The starting design is an 89-residue minibinder whose four helices sit against a histidine kinase from Corynebacterium, or possibly a single domain of it.

Target sequence: MQVPEESDTPPLSVQRVRRVLSARQIEYLTAESGDTGVEFDEVTCWISVGADVLTIRADWPGTLPIERLEDVRTLLRRWHAEHYWPTASFGVRDDGSVTVSAQCAYDFESGAADRQIDSAAAMSCAKINELFREVSGL

Starting binder: MDVEELIEKVKELGKEKRPKRIDPDYYYEVGPNPHAFINAIRDFIKDVIEEELKDASKEEIDELIEEARNYPTEDAFVLVGILQIIKNR

Backbone model:
Amino acid sequence: MQVPEESDTPPLSVQRVRRVLSARQIEYLTAESGDTGVEFDEVTCWISVGADVLTIRADWPGTLPIERLEDVRTLLRRWHAEHYWPTASFGVRDDGSVTVSAQCAYDFESGAADRQIDSAAAMSCAKINELFREVSGL
Amino acid sequence: MDVEELIEKVKELGKEKRPKRIDPDYYYEVGPNPHAFINAIRDFIKDVIEEELKDASKEEIDELIEEARNYPTEDAFVLVGILQIIKNR
């Protein structure tokens, strides 16, 4: 017997994230870290919960040669000016290849409704996919 | 002020603030916390929205939240988060 929680925005938790995904019939992966993975196309969005923050992160599966670094920098600046999510960064490997990573973070210190968790995850994956398509078109 | 007007206000204020967060030349894996960036922009917008809604009841704010959830845009998502914060004060 469990008394229903009266809050409209209960605390964030890994279990709530997974229940929201399951209610949408979305299969998810579990990492040893406890993170929850959702796959789309060639990308896995990794969802983590810590200190009331929902974080969704992904790595672009491709690379670009170092000669394209300025194009990547320009794209990311424009992306950040036009969008709240994701925040993107680039990296340069030892061989000079350029990588791109994306992260969304949502502070739910006041709690979150299930619909907010669902929307955050769905929007993050969609926006990351949109960004990565633009990167791929460079 | 109705939901579409509030969403548009969030959009206008976000356009003003988003460019200030972004210099990718300084981003590192342990650099600026992206959620702190988003929270600062949200908090700026919240202060403006809160003044617009200073006379609104919690029930009126609930109605705005439910309506805003029907819009699939980033600006609407930001508005819902702002309205939740205002409601819980």
């Amino acid at each position: 017997m469990q008394v229903p929680e009266e809050s409209d925005t209960p605390p964030l938790s890994v279990q709530r994230v997974r229940r929201v995904l399951s209610a949408r019939q979305i299969e998810y992966l579990t990492a040893e870290s406890g993170d929850t993975g959702v796959e789309f196309d060639e990308v896995t969005c990794w969802i983590s919960v810590g200190a009331d923050v929902l974080t969704i992160r992904a790595d672009w599966p491709g690379t670009l040669p170092i000669e394209r670094l300025e194009d990547v920098r320009t794209l990311l600046r424009r992306w950040h000016a036009e969008h709240y999510w994701p925040t993107a960064s680039f990296g340069v490997r030892d061989d000079g290849s350029v990588t791109v990573s994306a992260q969304c973070a949502y502070d739910f210190e006041s709690g979150a409704a299930d619909r907010q968790i669902d929307s955050a995850a769905a929007m993050s994956c969609a926006k990351i996919n949109e960004l990565f398509r633009e990167v791929s078109g460079l | 002020m109705d939901v579409e007007e509030l969403i548009e206000k969030v959009k206008e204020l976000g356009k003003e603030k988003r460019p200030k967060r972004i210099d990718p030349d300084y981003y590192y894996e342990v650099g600026p916390n992206p959620h702190a960036f988003i929270n600062a922009i949200r908090d700026f917008i919240k202060d403006v929205i809160e003044e617009e809604l200073k006379d609104a009841s919690k029930e009126e704010i609930d109605e705005l939240i439910e309506e805003a959830r029907n819009y699939p845009t980033e600006d609407a998502f930001v508005l819902v988060g702002i309205l939740q914060i205002i409601k819980n004060r």

All structures and outcomes here are computed rather than measured, with binding changes reflecting how a structure prediction model rates each variant's interface.

The interface centers on a target loop containing H83, Y84 and W85, which the binder surrounds with R18, R21, I38, I41, E74 and V78. To one side, binder F77 lies against the target helix carrying S119 and M123. Binder H35 and N39 hydrogen-bond to target D107. Each trial alters the parent sequence, meaning the best design so far, and every change refers to a binder position.

Trial 1 makes F37R in helix 2, where the phenylalanine has no stable contact with the target. The variant scores below the parent sequence. The arginine hydrogen-bonds to target T87, but binder R21 loses its bonds to the backbone of target H83 and Y84, so the two arginines may compete for one site.

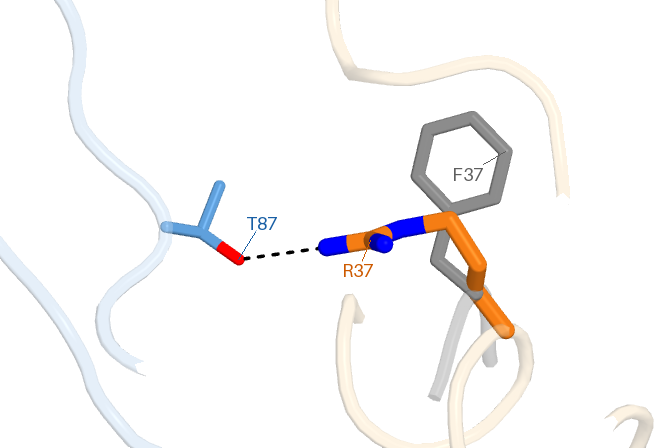
F37R beside target T87, with the old side chain in gray, the new one in orange and the target in blue. In every panel, a dashed line is a polar contact in that particular model; only those that persist from model to model count as bonds in the text.

Trial 2 tries D75N/N88D in helix 4. Binder D75 only grazes target Y84, as N88 does target T9 and S110. The pair is computed to be unfavorable. Both new residues remain peripheral, while binder R18 slips off target E82 and H83. The local contacts offer no clear explanation.

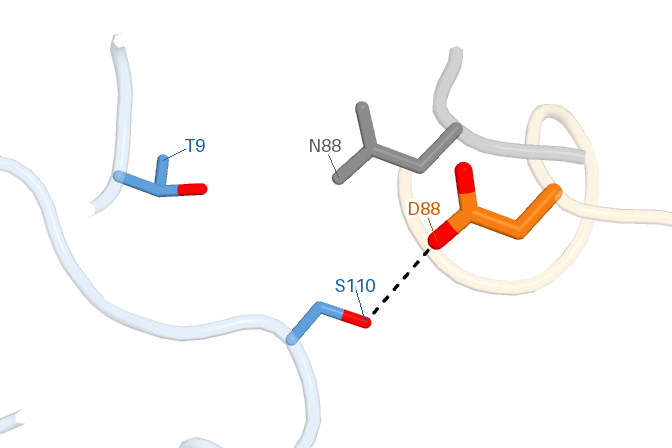
N88D near target T9 and S110.

Trial 3 is R18E/E74Y. Binder R18 lies along target residues A81 to Y84, while E74 bonds to the backbone of target Y84 and forms a salt bridge with target K127. The variant is predicted to bind far more weakly, and the model cannot place it reliably. Reversing one charge and removing another probably strips the central loop of its polar partners, though the two effects cannot be separated.

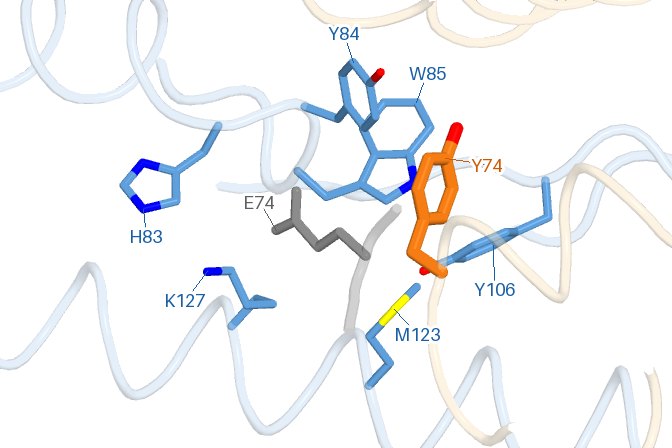
E74Y among target H83, Y84, W85, M123 and K127.

Trial 4 combines I38N/R42N/E66M. In the parent sequence, I38 rests on target Y84 and W85, R42 brushes target D107, and E66 pairs with target R115. This design scores far below its parent and has no dependable binding position. One plausible cause is the polar asparagine at position 38, a poor cover for two aromatic rings.

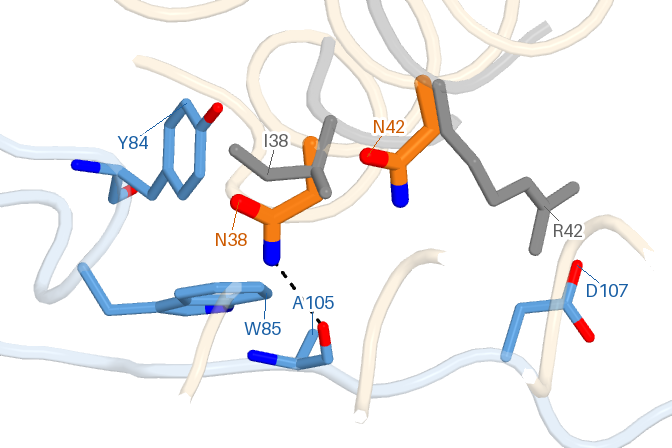
I38N/R42N with target Y84, W85, A105 and D107.

Trial 5 makes the single change F77W. The phenylalanine nestles among target W85, Y106, S119, A120 and M123. The result is expected to be a much weaker binder. No trustworthy complex emerges, and the simplest inference is that tryptophan's double ring is too large for this pocket.

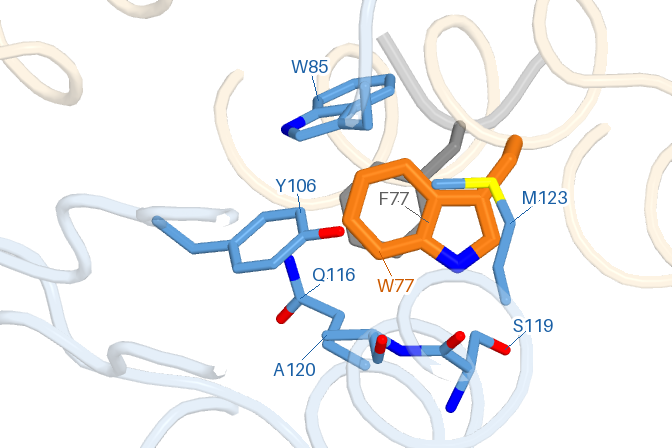
F77W amid target W85, Y106, S119, A120 and M123.

Trial 6, D23T/E74S, replaces two acids that form salt bridges, D23 with target R77 and E74 with target K127. It is computed to be strongly unfavorable, and the binder's placement becomes uncertain. Short hydroxyl side chains cannot supply those charges, and serine probably cannot reach the loop backbone as glutamate does.

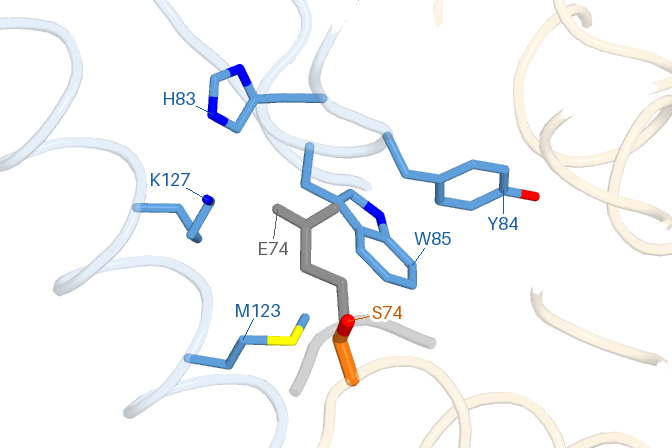
E74S with target H83, Y84, W85 and K127.

Trial 7 introduces I22V/F77L. Binder I22 skims target H80, and F77 fills the pocket beside target W85. The variant is predicted to bind more tightly and becomes the parent sequence. Leucine keeps contact with target W85, S119 and M123, while valine stays at the margin. Binder E74 gains a hydrogen bond to target H83, and N88 gains one to the backbone of target S110. A smaller residue at 77 may let helix 4 settle differently, but neither change is tested alone.

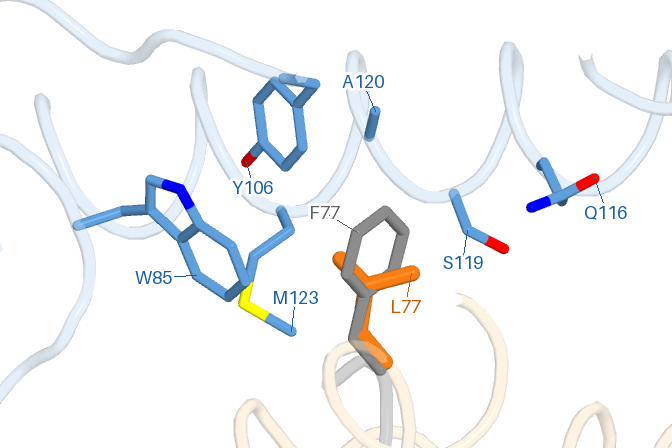
F77L beside target W85, Y106, S119 and M123.

Trial 8 tests V10F/H35R. Binder V10 sits just within reach of target Y84, while H35 leans on target V53 and hydrogen-bonds to target D107. The design is predicted to bind far worse, with no reliable docking. Arginine might seem a natural partner for aspartate, but it may be too long here, or the phenylalanine may crowd the central loop.

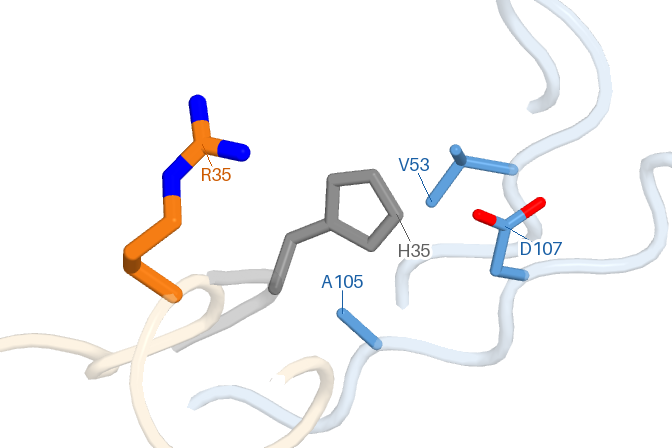
H35R near target V53, A105 and D107, with the variant superimposed on the earlier design's pose.

Trial 9 makes R69W in helix 3. The arginine lies against target R115, putting two positive charges close together. The change is computed to be favorable and is carried forward. Tryptophan spreads across target R115, Q116 and S119, so it probably both relieves repulsion and covers more of the target helix.

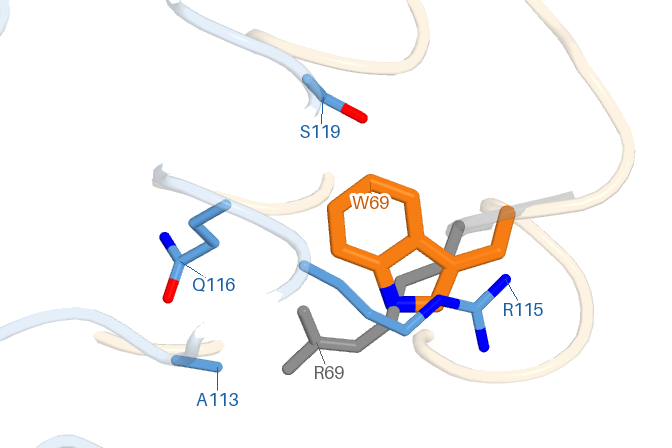
R69W against target R115, Q116 and S119.

Trial 10 is P24K/Y27F/P34K. Binder P24 touches target L76, R77 and F90; Y27 touches target H80 and T87; and P34 touches target T87, Q103 and A105. The variant scores below the parent sequence. Positions 24 and 27 lose their steady contacts, and K34 retains only target T87. Flexible, charged lysines may fail to hold the shape that the prolines give this stretch.

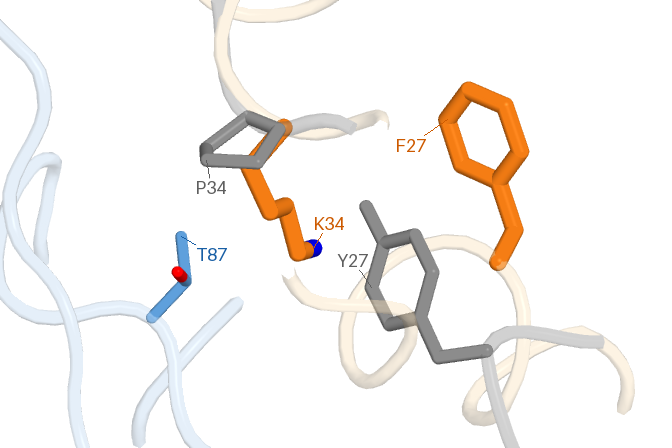
Y27F/P34K near target T87, with the old binder superimposed on the new pose.

Trial 11 brings R18Y/R21N/G81F. Between them, the two arginines hydrogen-bond to the target backbone at A81, H83 and Y84, while binder G81 hardly meets target Q116. The variant is expected to be a far weaker binder. The new phenylalanine reaches target Y106, F108 and Q116, but Y18 and N21 both disengage. The added nonpolar contact apparently cannot replace the arginines' hold on the backbone.

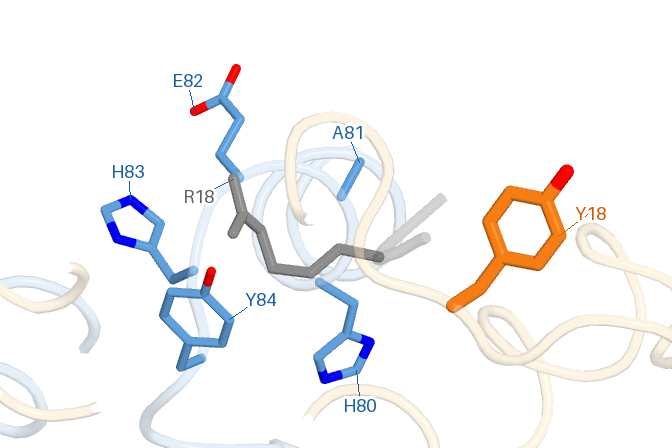
R18Y alongside target H80 through Y84.

Trial 12 pairs P19E/F37R. Binder P19 lightly touches target A81, and F37 still has no lasting target contact. The design is predicted to bind better, and both changes join the parent sequence. E19 remains peripheral, but R37 now bonds to the backbone of target H80, H83 and Y84 as well as to target T87, while binder R21 gives up contacts there. F37R alone scores below its parent in trial 1, so context seems to matter: P19E or the changes adopted since may help R37 take over the site fully.

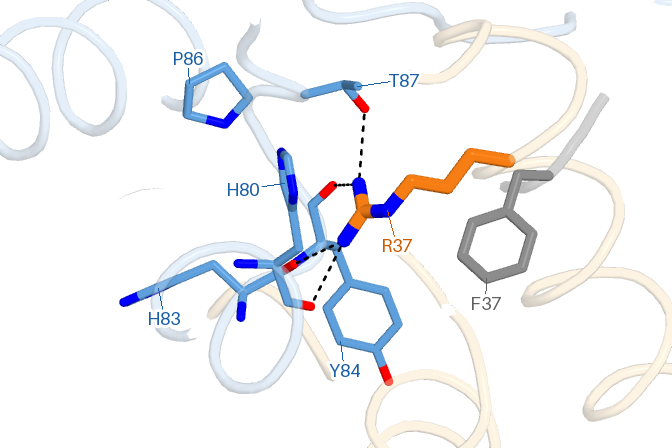
F37R with target H80, H83, Y84 and T87.

Trial 13 tries Y27D/Y28G/W69E. The tyrosines rest on target H80 and F90, respectively, and W69 covers target R115, Q116 and S119. Predicted binding is about the same, so the parent sequence stays. The backbones of D27 and G28 bond to target R73 and F90, and E69 takes over the salt bridge to target R115 from binder E66. New polar contacts may roughly offset the lost aromatic ones.

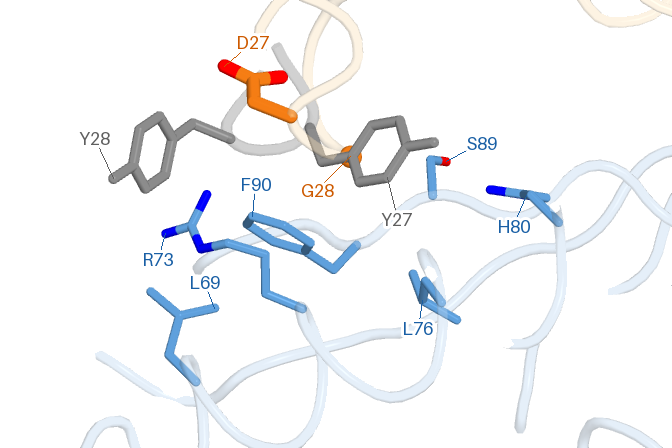
Y27D/Y28G near target R73, H80, S89 and F90.

Trial 14 makes P32G/L77F. Binder P32 contacts target H80 and T87, and L77 contacts target W85, S119 and M123. The variant scores about level with the parent sequence and is not adopted. Phenylalanine adds target Y106, Q116 and A120, while glycine loses the proline's contacts. These effects may cancel, and the pocket appears to accept either leucine or phenylalanine.

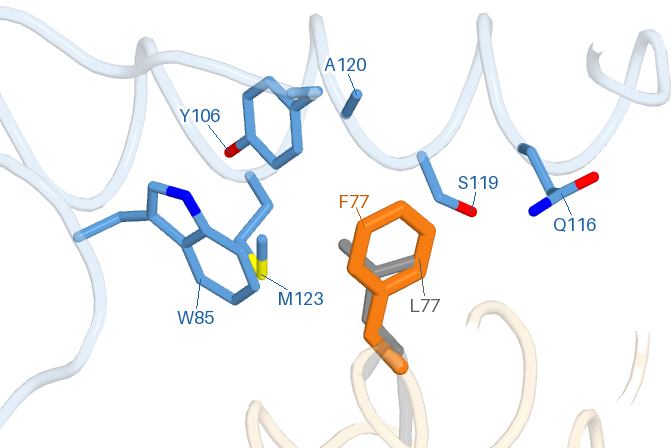
L77F among target W85, Y106, Q116, S119, A120 and M123.

Trial 15, Y28L/I41A, alters residues that lie on target F90 and Y84, respectively. It is predicted to bind more weakly. Leucine only grazes target S89, alanine makes no stable contact, and binder I38 loses target W85 and A105. Thinning the nonpolar cover around the central loop is a likely contributor.

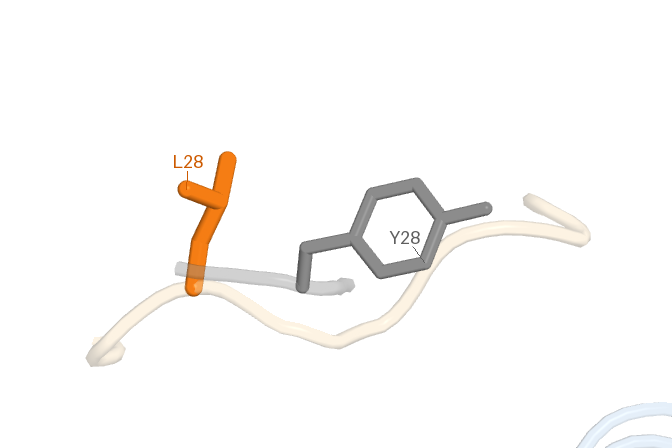
Y28L, with the old binder superimposed on the new pose and no target residue close enough to draw.

Trial 16 tests I38L/R42Y. Binder I38 fits against target Y84, W85 and A105, and R42 now bonds to the backbone of target D107. The pair is computed to be unfavorable. Leucine keeps both rings but misses target A105, tyrosine finds no steady partner, and binder N39 also lets go of target D107. Helix 2 seems to lose its footing on that strand.

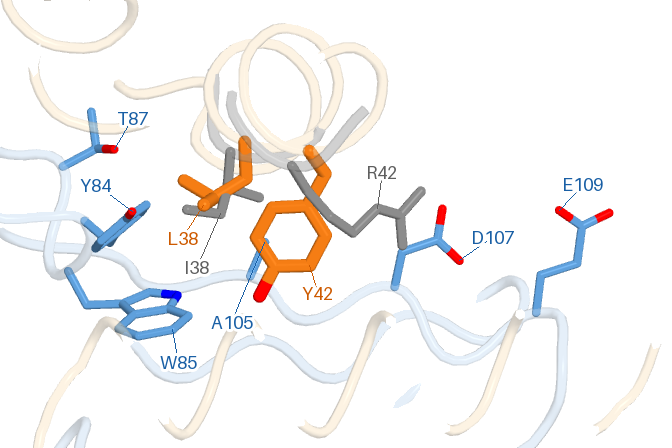
I38L/R42Y with target Y84, W85, A105 and D107.

Trial 17 combines R21L/Y28P/V78M. By now R21 has no consistent target contact, Y28 touches target F90, and V78 sits on target Y84 and W85. The variant scores above the parent sequence and replaces it. Methionine contacts the same two rings, binder I45 joins in on target Y84, and neither L21 nor P28 engages the target. Methionine may fit the rings more snugly, though the other changes could help by shaping the binder.

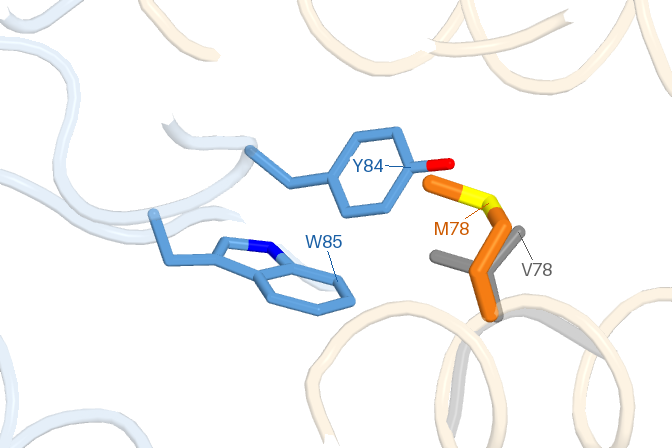
V78M against target Y84 and W85.

Trial 18 is I41H/E74N/D75Q. Binder I41 touches target Y84 and D75 hydrogen-bonds to it, while E74 bonds to target H83, the backbone of Y84 and W85, and K127. The design is predicted to bind much worse. Histidine still meets target Y84, but Q75 scarcely does, and N74 touches target W85 and M123 without any of the glutamate's bonds. Losing this polar network probably explains much of the drop.

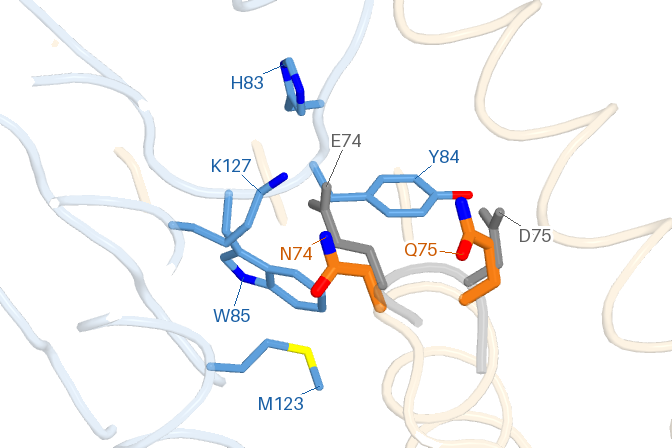
E74N/D75Q with target H83, Y84, W85, M123 and K127.

The best design is the one from trial 17, which carries P19E/R21L/I22V/Y28P/F37R/R69W/F77L/V78M. Its interface is modelled with confidence, and it is predicted to bind far more tightly than the starting design.

Final binder: MDVEELIEKVKELGKEKREKLVDPDYYPEVGPNPHARINAIRDFIKDVIEEELKDASKEEIDELIEEAWNYPTEDALMLVGILQIIKNR

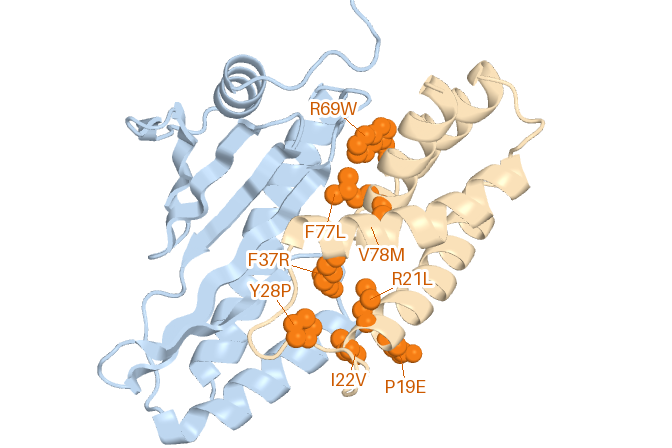
The whole final complex, with the target in pale blue, the binder in pale orange and side chains that differ from the start as orange spheres.

The predictions favor a binder that grips the target's H83 to W85 loop through both its backbone and its rings. For the backbone, they favor glutamate at binder position 74, which also pairs with target K127, along with arginine at 18 and another at 37, which can succeed the one at 21 in a suitable background. Every variant that replaces E74 or R18 scores far below its parent, although each carries other changes too. For the rings of target Y84 and W85, the favored cover is nonpolar: isoleucines at binder positions 38, 41 and 45 and methionine at 78, with D75 adding a hydrogen bond.

Around that core, the predictions favor leucine or phenylalanine at binder position 77, tryptophan over arginine at 69, and H35 and N39 facing target D107. Positions 27 and 28 appear more forgiving. The predictions argue against tryptophan in the pocket at 77, a positive charge facing target R115, and combinations that remove the prolines at 24 and 34, thin the nonpolar cover or leave the central loop's backbone without its hydrogen-bond partners.